Editing a minibinder against a putative acyl carrier protein

The target is a putative acyl carrier protein from Novosphingobium: MIPNPSPETIDSVIGIVALFTGPRRIDLRASLRDDLGLDDIDRMAIGVELSEAFGSDVRDKEIEDWDTIEDIARTVEAMNRSKAA

The starting binder is: SEEEYIRRKAKGMPGMSLEEASKGLKKLFSEVLPEDAVKELKKVETVEDMFAFVLKYVTLPRQRQVLKLVVAEHPEFEEELLEYLRRVREARQ

Predicted starting complex, target first:
């Protein structure tokens, strides 16, 4: 079950990913590898950054499955909902 | 340039074992990372501790640059590197 991420979650994710891409327009459907040039080392580092920012560990299985910004945002949305519960 | 320096040092790494790669990474990181990270690096003695260090500092752009250049020169290490990082991360949970 993957919730639709809120605009606030999307903005937070884009802000973190921009640390790795530099200043540029980041579309929700952008592919991390193909559109943003982010490789597997970058994805691991993004997972570390998100875990610290949101206070919950991002699972490696989710990091491996990320293809787009939206995928990351869904992970963060699920984490935020679990943390709030 | 610094990138050419790092690439040359990475190319000179033997690349045949994680122990040898760990020693090469330790040397490279000592030359390019911030002083506080280097102090912690000096305490690293094992391959597992080296990759715990790598994971802790992977958000530093300089460390990612080094890792990416090493993987570019030794692509056979990419899956093994990522697998070790995953194991270290899971062990911390």
């Amino acid at each position: 079950m993957i919730p639709n991420p809120s605009p606030e979650t999307i903005d937070s994710v884009i802000g973190i990913v921009a640390l790795f891409t530099g200043p540029r327009r980041i579309d929700l459907r952008a592919s991390l590898r193909d559109d943003l040039g982010l490789d597997d080392i970058d994805r691991m580092a993004i997972g570390v950054e998100l875990s610290e920012a949101f206070g919950s560990d991002v699972r490696d299985k989710e990091i491996e499955d990320w293809d787009t910004i939206e995928d990351i945002a869904r992970t963060v949305e699920a984490m935020n909902r679990s943390k709030a519960a | 340039s610094e990138e050419e320096y790092i690439r040359r040092k990475a190319k000179g790494m033997p690349g045949m074992s994680l122990e040898e790669a760990s020693k090469g990474l330790k040397k490279l990181f000592s030359e390019v990372l911030p002083e506080d990270a280097v102090k912690e690096l000096k305490k690293v003695e094992t391959v597992e501790d080296m990759f715990a260090f790598v994971l802790k500092y992977v958000t530093l752009p300089r460390q990612r640059q080094v890792l990416k250049l090493v993987v570019a020169e030794h692509p056979e290490f990419e899956e093994e590197l990522l697998e070790y990082l995953r194991r270290v991360r899971e062990a911390r949970q």

All structures and effects on binding described here are computed, not measured.

The first mutant combines leucine 82 to phenylalanine, arginine 89 to glutamine and glutamate 90 to alanine, all in the binder's sixth helix. Leu82 rests on target Asp40, and Glu90 sits near the like-charged target Asp60. Arg89 forms a salt bridge with Asp60 and hydrogen bonds to the target's Ser51 and Val58 backbone. Predicted binding is essentially unchanged. Phe82 moves to target Met44, Gln89 keeps only the backbone bond, and Ala90 makes no lasting contact. Binder Arg86 takes over the bridge to Asp60, so gains and losses may cancel.

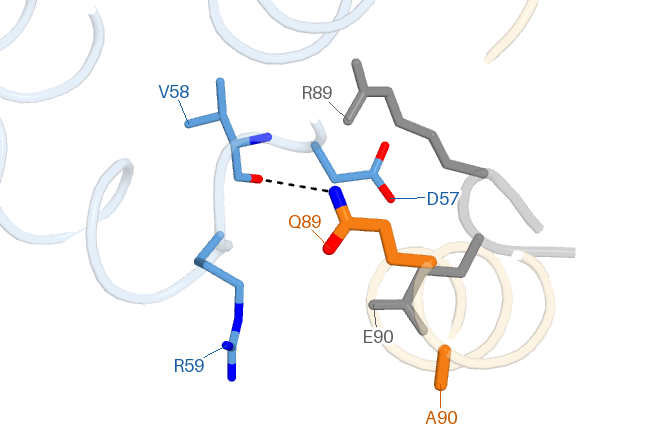
Arginine 89 to glutamine and glutamate 90 to alanine near target Asp57, Val58 and Arg59, with old side chains gray, new ones orange and target residues blue. Here and below, any dashes link polar atoms that lie close in one sampled model; the text goes by what most predictions agree on, which may be fewer bonds.

Mutant 2 returns to the starting binder with arginine 86 to glutamate and arginine 89 to tyrosine. Arg86 lies against target Asp60 and bridges to target Glu64, while Arg89 pairs with Asp60. The combination is predicted to impair binding, and no reliable pose emerges. Replacing both positive charges facing an acidic patch, one with a negative charge, is a plausible cause.

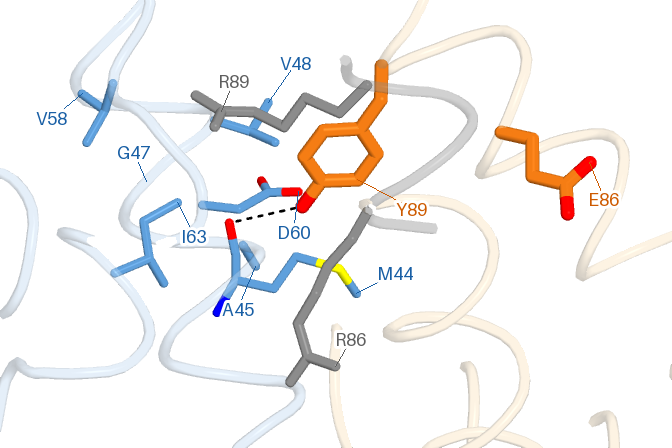
Arginine 86 to glutamate and arginine 89 to tyrosine, with target residues including Met44, Val58 and Asp60.

Mutant 3 changes lysine 42 to glutamate in the third helix and tyrosine 84 to phenylalanine in the sixth. Neither original residue consistently touches the target. It comes out behind in the prediction, with an uncertain placement that the contacts do not explain.

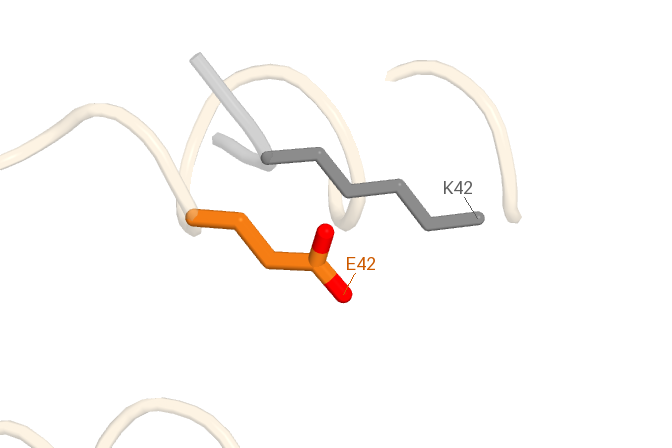
Lysine 42 to glutamate, with no target residue close enough to draw.

Arginine 64 to glutamine, in the fifth helix, is the only edit in mutant 4. The arginine lies against target Phe20 and Ile41 and forms a salt bridge with target Asp42. Binding is predicted to suffer, and the pose becomes unreliable. Glutamine is shorter and neutral, so it probably cannot replace both the packing and the charge pairing.

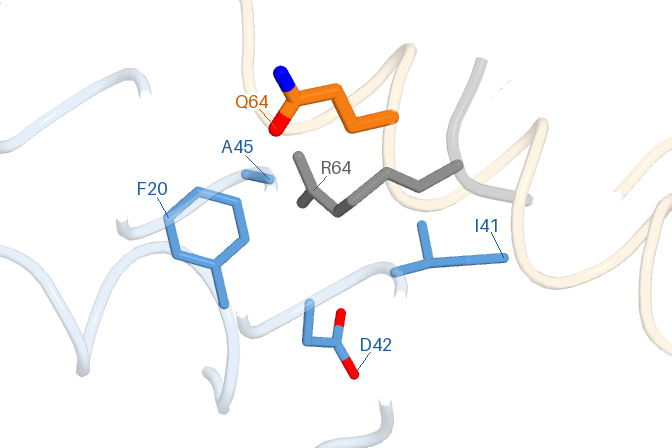
Arginine 64 to glutamine beside target Phe20, Ile41, Asp42 and Ala45.

Mutant 5 takes alanine 10 to valine in the first helix, where the alanine has no regular target contact. The prediction puts it behind the starting binder and gives no dependable pose. A branched side chain might disturb the binder's own packing, but the interface offers no explanation.

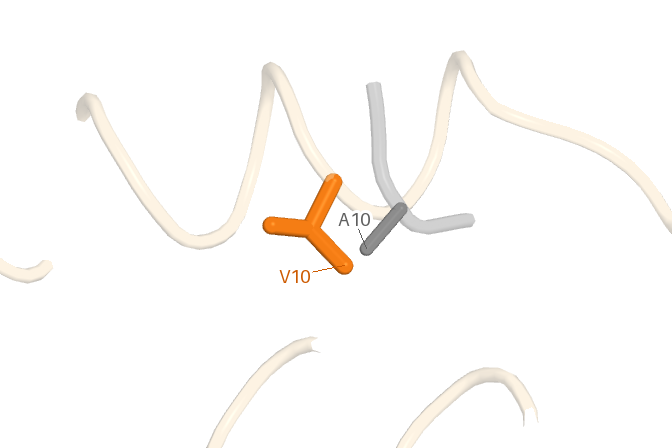
Alanine 10 to valine, with no target residue in drawing range.

Mutant 6 carries leucine 55 to valine, arginine 86 to glutamate and arginine 89 to glutamine. Leu55, in the fourth helix, touches target Met44, and the arginines pair with target Glu64 and Asp60. These edits are predicted to impair binding and leave the docking unresolved. Gln89 was tolerated in mutant 1, where Arg86 could cover for it, which makes the charge reversal at 86 a suspect, though the smaller Val55 may contribute.

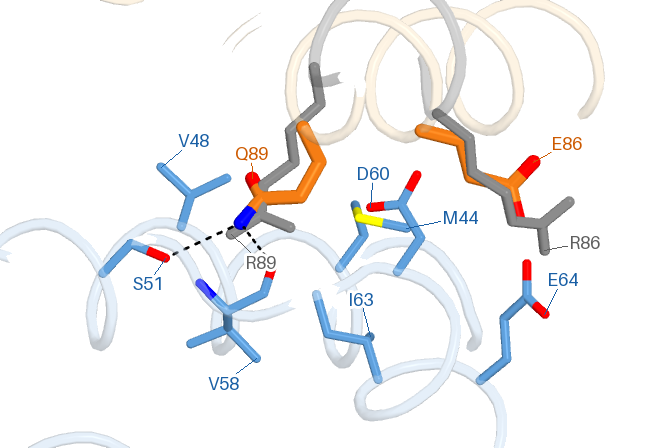
Arginine 86 to glutamate and arginine 89 to glutamine, with target residues including Ser51, Asp60 and Glu64.

In mutant 7, alanine 21 to isoleucine and leucine 25 to methionine accompany arginine 89 to glutamate. The first two sites, in the second helix, make no steady contact, whereas Arg89 engages target Ser51, Val58 and Asp60. The mutant falls behind in the prediction and has no trustworthy pose. Repulsion between Glu89 and Asp60 is a reasonable guess, although the other edits cannot be excluded.

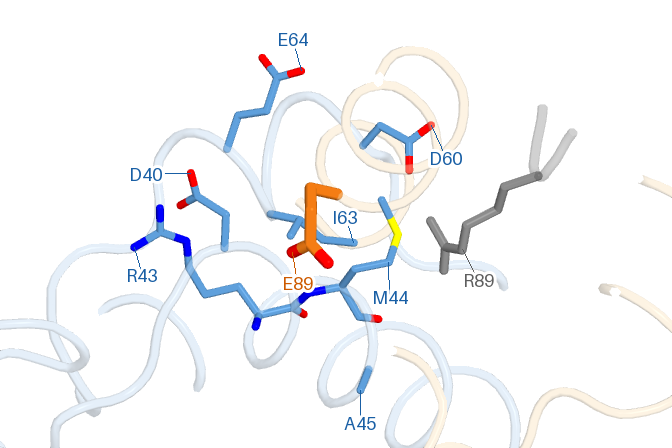
Arginine 89 to glutamate, with target residues including Met44, Asp60 and Glu64.

Mutant 8 changes only glutamate 78 to lysine, in the sixth helix. The glutamate sits close to another negative charge, target Asp40. This edit is predicted to improve binding greatly, and the mutant becomes the current lead. Lys78 bridges to Asp40 and lies against target Ile41, so the gain likely comes from turning repulsion into attraction while adding nonpolar contact. The pose also shifts: binder Leu55 moves from target Met44 to Val48, binder Val58 reaches target Phe20, and binder Thr59 settles on target Leu19.

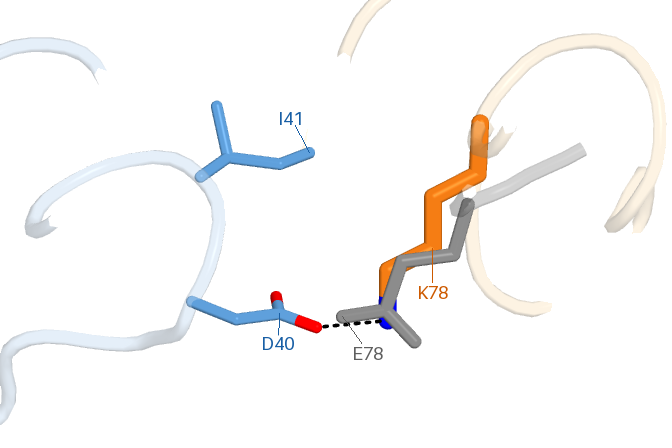
Glutamate 78 to lysine beside target Asp40 and Ile41.

Mutant 9 builds on this with lysine 78 to arginine and leucine 85 to valine. Lys78 engages target Asp40 and Ile41, and Leu85 rests on target Met44. It comes out far behind the current lead in the prediction. Arg78 keeps the salt bridge but loses Ile41, Val85 still touches Met44, and the fourth helix slides back toward its earlier contacts. Charge alone seems insufficient to hold the newer pose, though either edit could be responsible.

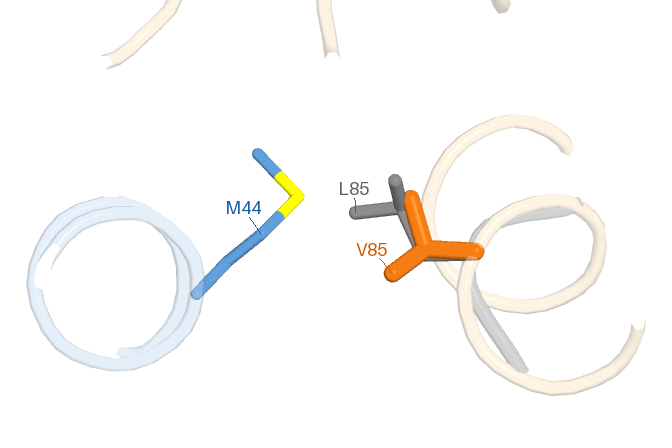
Leucine 85 to valine beside target Met44.

Mutant 10 pairs phenylalanine 77 to leucine with arginine 89 to lysine. Phe77 has no stable target contact. In the current lead, Arg89 lies against target Gly47, Val48, Val58 and Ile63, bridges to Asp57 and Asp60, and hydrogen bonds to the Val58 backbone. The pair is predicted to improve binding, and both edits are kept. Lys89 retains all those contacts and adds target Met44, while Leu77 stays off the interface. The slimmer lysine may fit this partly nonpolar site better, but its effect is not separated from that of Leu77.

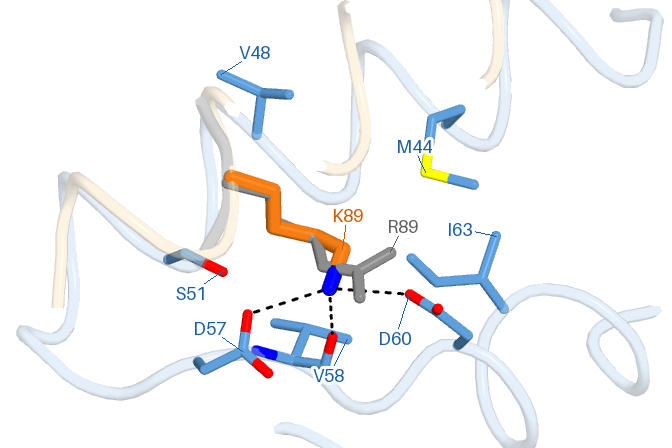
Arginine 89 to lysine, with target residues including Met44, Asp57, Val58 and Asp60.

Mutant 11 has leucine 82 to tyrosine, leucine 85 to tyrosine and glutamate 90 to serine. Both leucines touch target Met44, Leu82 also touches Ile41, and Glu90 is near target Asp60. The prediction shows no real change, so the current lead stands. Tyr82 adds target Asp40, Tyr85 adds Ile41 and Ala45, and Ser90 just grazes Asp57, while binder Val58 loses Ala45. This surface appears to accept aromatic rings without rewarding them.

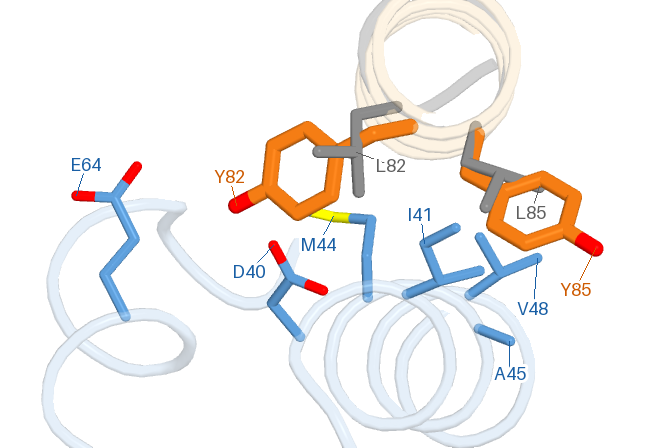
Leucines 82 and 85 to tyrosine, with target residues including Asp40, Ile41, Met44 and Ala45.

Mutant 12 makes two edits in the fourth helix, phenylalanine 51 to arginine and valine 58 to leucine. Phe51 has no persistent target contact, and the valine touches target Phe20 and Ala45. Predicted binding drops sharply. Arg51 finds no partner, Leu58 keeps only Ala45, and binder Leu55 loses target Val48. The helix seems less well seated, through one edit or both.

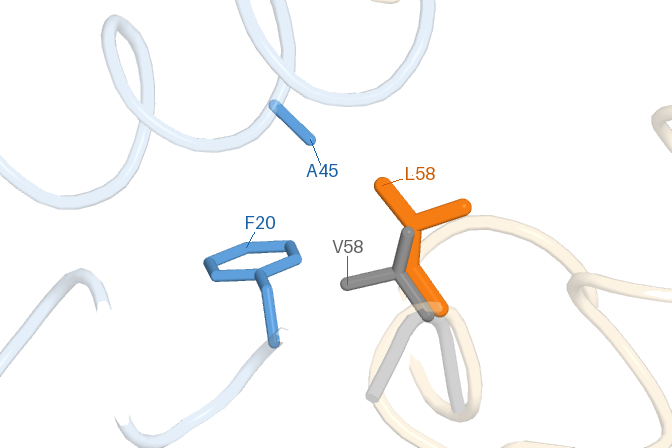
Valine 58 to leucine beside target Phe20 and Ala45.

Mutant 13 combines phenylalanine 51 to arginine with leucine 55 to arginine. Of the old residues, only Leu55 regularly meets the target, at Val48. The mutant is predicted to impair binding severely. Arg55 trades that packing for a salt bridge with target Glu52, and Arg51 remains unpaired. The new bridge apparently fails to repay the loss of hydrophobic side chains.

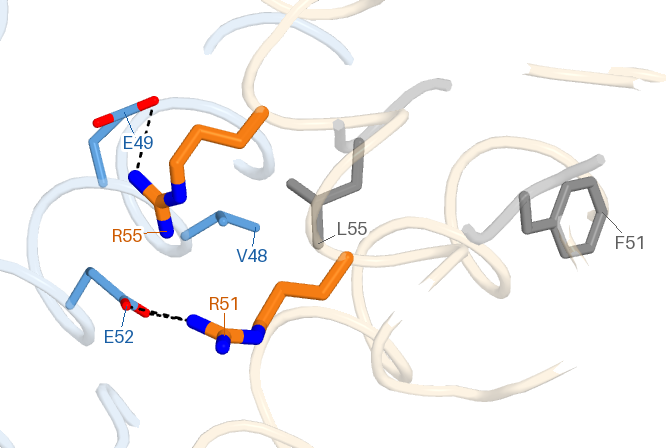
Phenylalanine 51 and leucine 55 to arginine near target Val48, Glu49 and Glu52.

Glutamate 90 to lysine stands alone in mutant 14, at a site where the glutamate is close to target Asp60. In the prediction it lands far behind the current lead. Lys90 only brushes target Asp57 and Asp60. Binder Arg86 switches from Asp60 to target Glu64, and binder Arg92 loses target Glu52. Another positive charge here probably unsettles its neighbours without gaining a firm partner of its own.

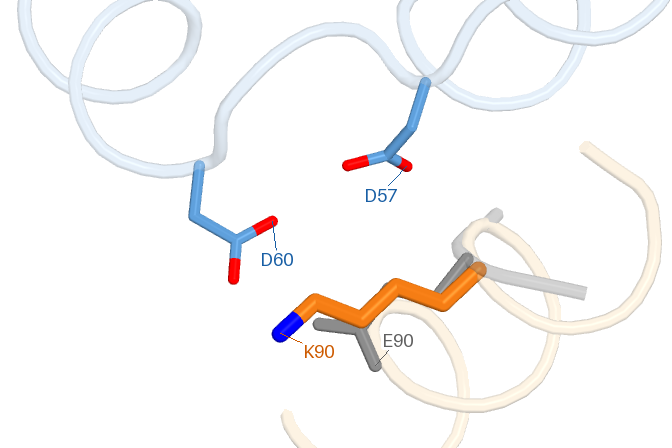
Glutamate 90 to lysine near target Asp57 and Asp60.

Mutant 15 isolates phenylalanine 51 to arginine, replacing a residue with no lasting target contact. The edit is predicted to impair binding strongly. Arg51 makes no steady contact either, so the cost may lie within the binder, where the ring could support the fold. This edit could account for much of the loss in mutants 12 and 13.

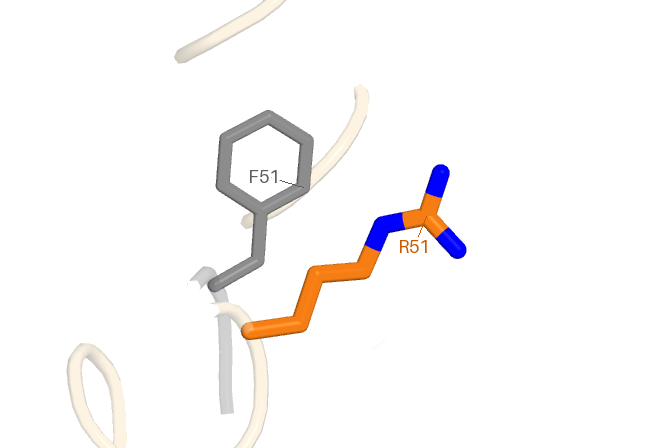
Phenylalanine 51 to arginine, with no target residue near enough to show.

Mutant 16 brings together lysine 78 to methionine, leucine 85 to isoleucine and glutamate 90 to lysine. Lys78 holds target Asp40 and Ile41, Leu85 touches Met44, and Glu90 neighbours Asp60. It trails far behind in the prediction, with no credible pose. Methionine cannot bridge to Asp40 and Lys90 was already costly alone, so little can be concluded about Ile85.

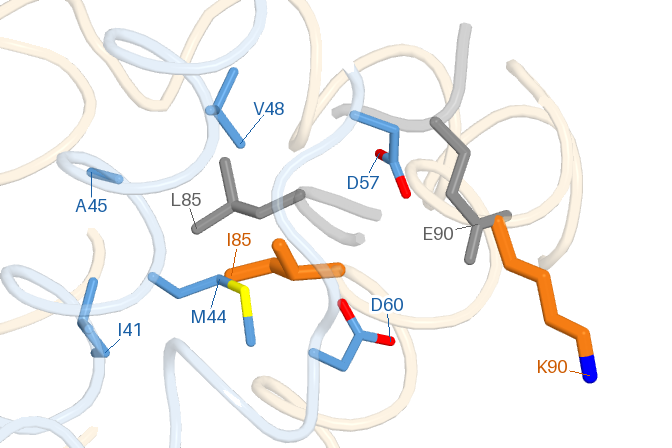
Leucine 85 to isoleucine and glutamate 90 to lysine, with target residues including Met44, Asp57 and Asp60.

Mutant 17 consists of phenylalanine 51 to arginine, leucine 55 to arginine and, in the fifth helix, valine 66 to glutamate. Leu55 rests on target Val48, while Phe51 and Val66 have no regular target contact. It comes out ahead in the prediction and becomes the current lead with all three edits. Arg51 now bridges to target Glu49 and Glu52, Arg55 bridges to Glu49, and binder Leu85 gains target Ala45 and Val48. Only Glu66 distinguishes this from mutant 13, yet it makes no steady contact itself. It may help position the arginines indirectly, by a route the contacts do not reveal.

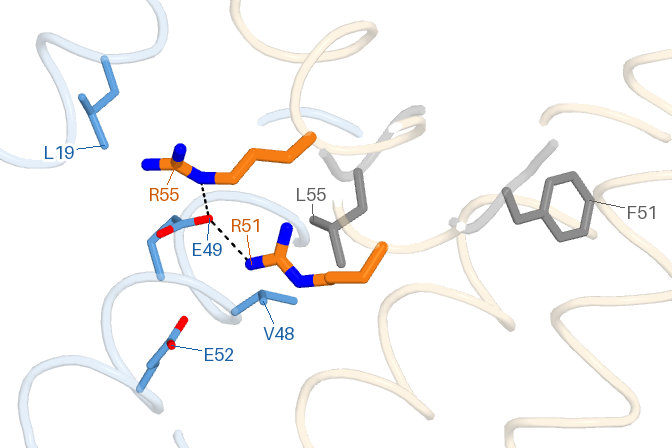
Phenylalanine 51 and leucine 55 to arginine, with target Leu19, Val48, Glu49 and Glu52.

Mutant 18 adds valine 58 to leucine and tyrosine 84 to phenylalanine. The valine touches target Phe20 and Ala45, and Tyr84 has no consistent contact. Together they are predicted to improve binding, and both are carried forward. Leu58 lies against target Phe20 and Ile41, while Phe84 stays off the interface and binder Arg51 gives up target Glu49. The longer leucine may fill the hydrophobic patch better in this background, unlike in mutant 12, but neither edit is tested alone.

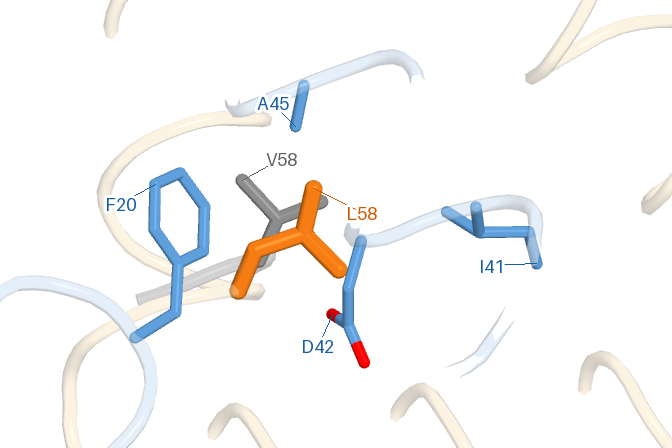
Valine 58 to leucine beside target Phe20, Ile41, Asp42 and Ala45.

Mutant 19 introduces arginine 55 to tyrosine, leucine 81 to isoleucine and lysine 89 to glutamate. Arg55 bridges to target Glu49, Leu81 touches Ile41, and Lys89 occupies its site by Asp57 and Asp60. The prediction places it far behind the current lead. Tyr55 hydrogen bonds to Glu49 and touches target Val48 and Glu52, Ile81 moves to Met44, and Glu89 only rests against Asp57. The pose shifts, pulling the fourth helix off target Leu19 and Phe20. Reversing the charge at 89 is a likely contributor, though it is not isolated.

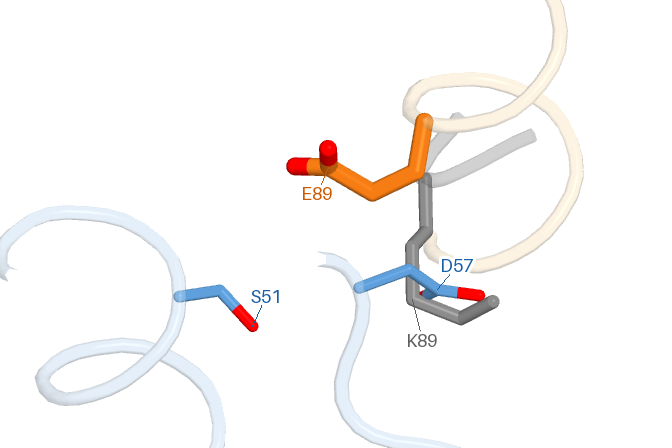
Lysine 89 to glutamate near target Ser51 and Asp57.

The best design overall is mutant 18, which has a confidently modelled interface and is predicted to bind far better than the starting binder. It carries Arg51, Arg55, Leu58, Glu66, Leu77, Lys78, Phe84 and Lys89, and its sequence is: SEEEYIRRKAKGMPGMSLEEASKGLKKLFSEVLPEDAVKELKKVETVEDMRAFVRKYLTLPRQRQELKLVVAEHPELKEELLEFLRRVKEARQ

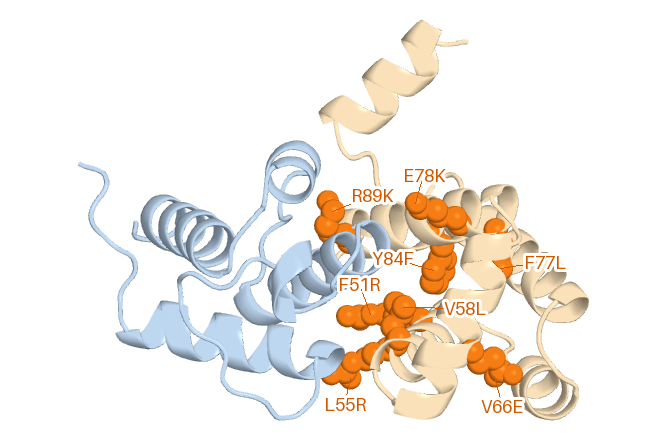
The final complex, with the target pale blue, the binder pale orange and side chains that differ from the start as orange spheres.

The predictions favor a binder that covers this target's hydrophobic patch and places positive charges against the acidic residues around it. At the centre, binder Leu58, Thr59, Val71, Leu81, Leu82 and Leu85 together cover target Leu19, Phe20, Ile41, Met44, Ala45 and Val48. Medium-sized nonpolar side chains serve well here, and aromatic rings at 82 and 85 bring no evident gain.

Around the edge, the clearest preference is for lysine at binder position 78, pairing with target Asp40 while lying on Ile41. Lysine at 89 similarly combines packing with bridges to target Asp57 and Asp60. Binder Arg64 and Lys68 meet target Asp42, and binder Arg86 meets Asp60. Arginines at 51 and 55 can engage target Glu52 and Glu49, but are favored only in designs that also carry Glu66.

The predictions argue against glutamate at binder position 78 and, less directly, at 86 and 89, and against glutamine at 64. They also disfavor positive charge that lacks a firm partner, as with lysine at 90 or arginine at 51 alone. Positions away from the interface can still change predicted binding, so each edit is best judged in the sequence that will carry it.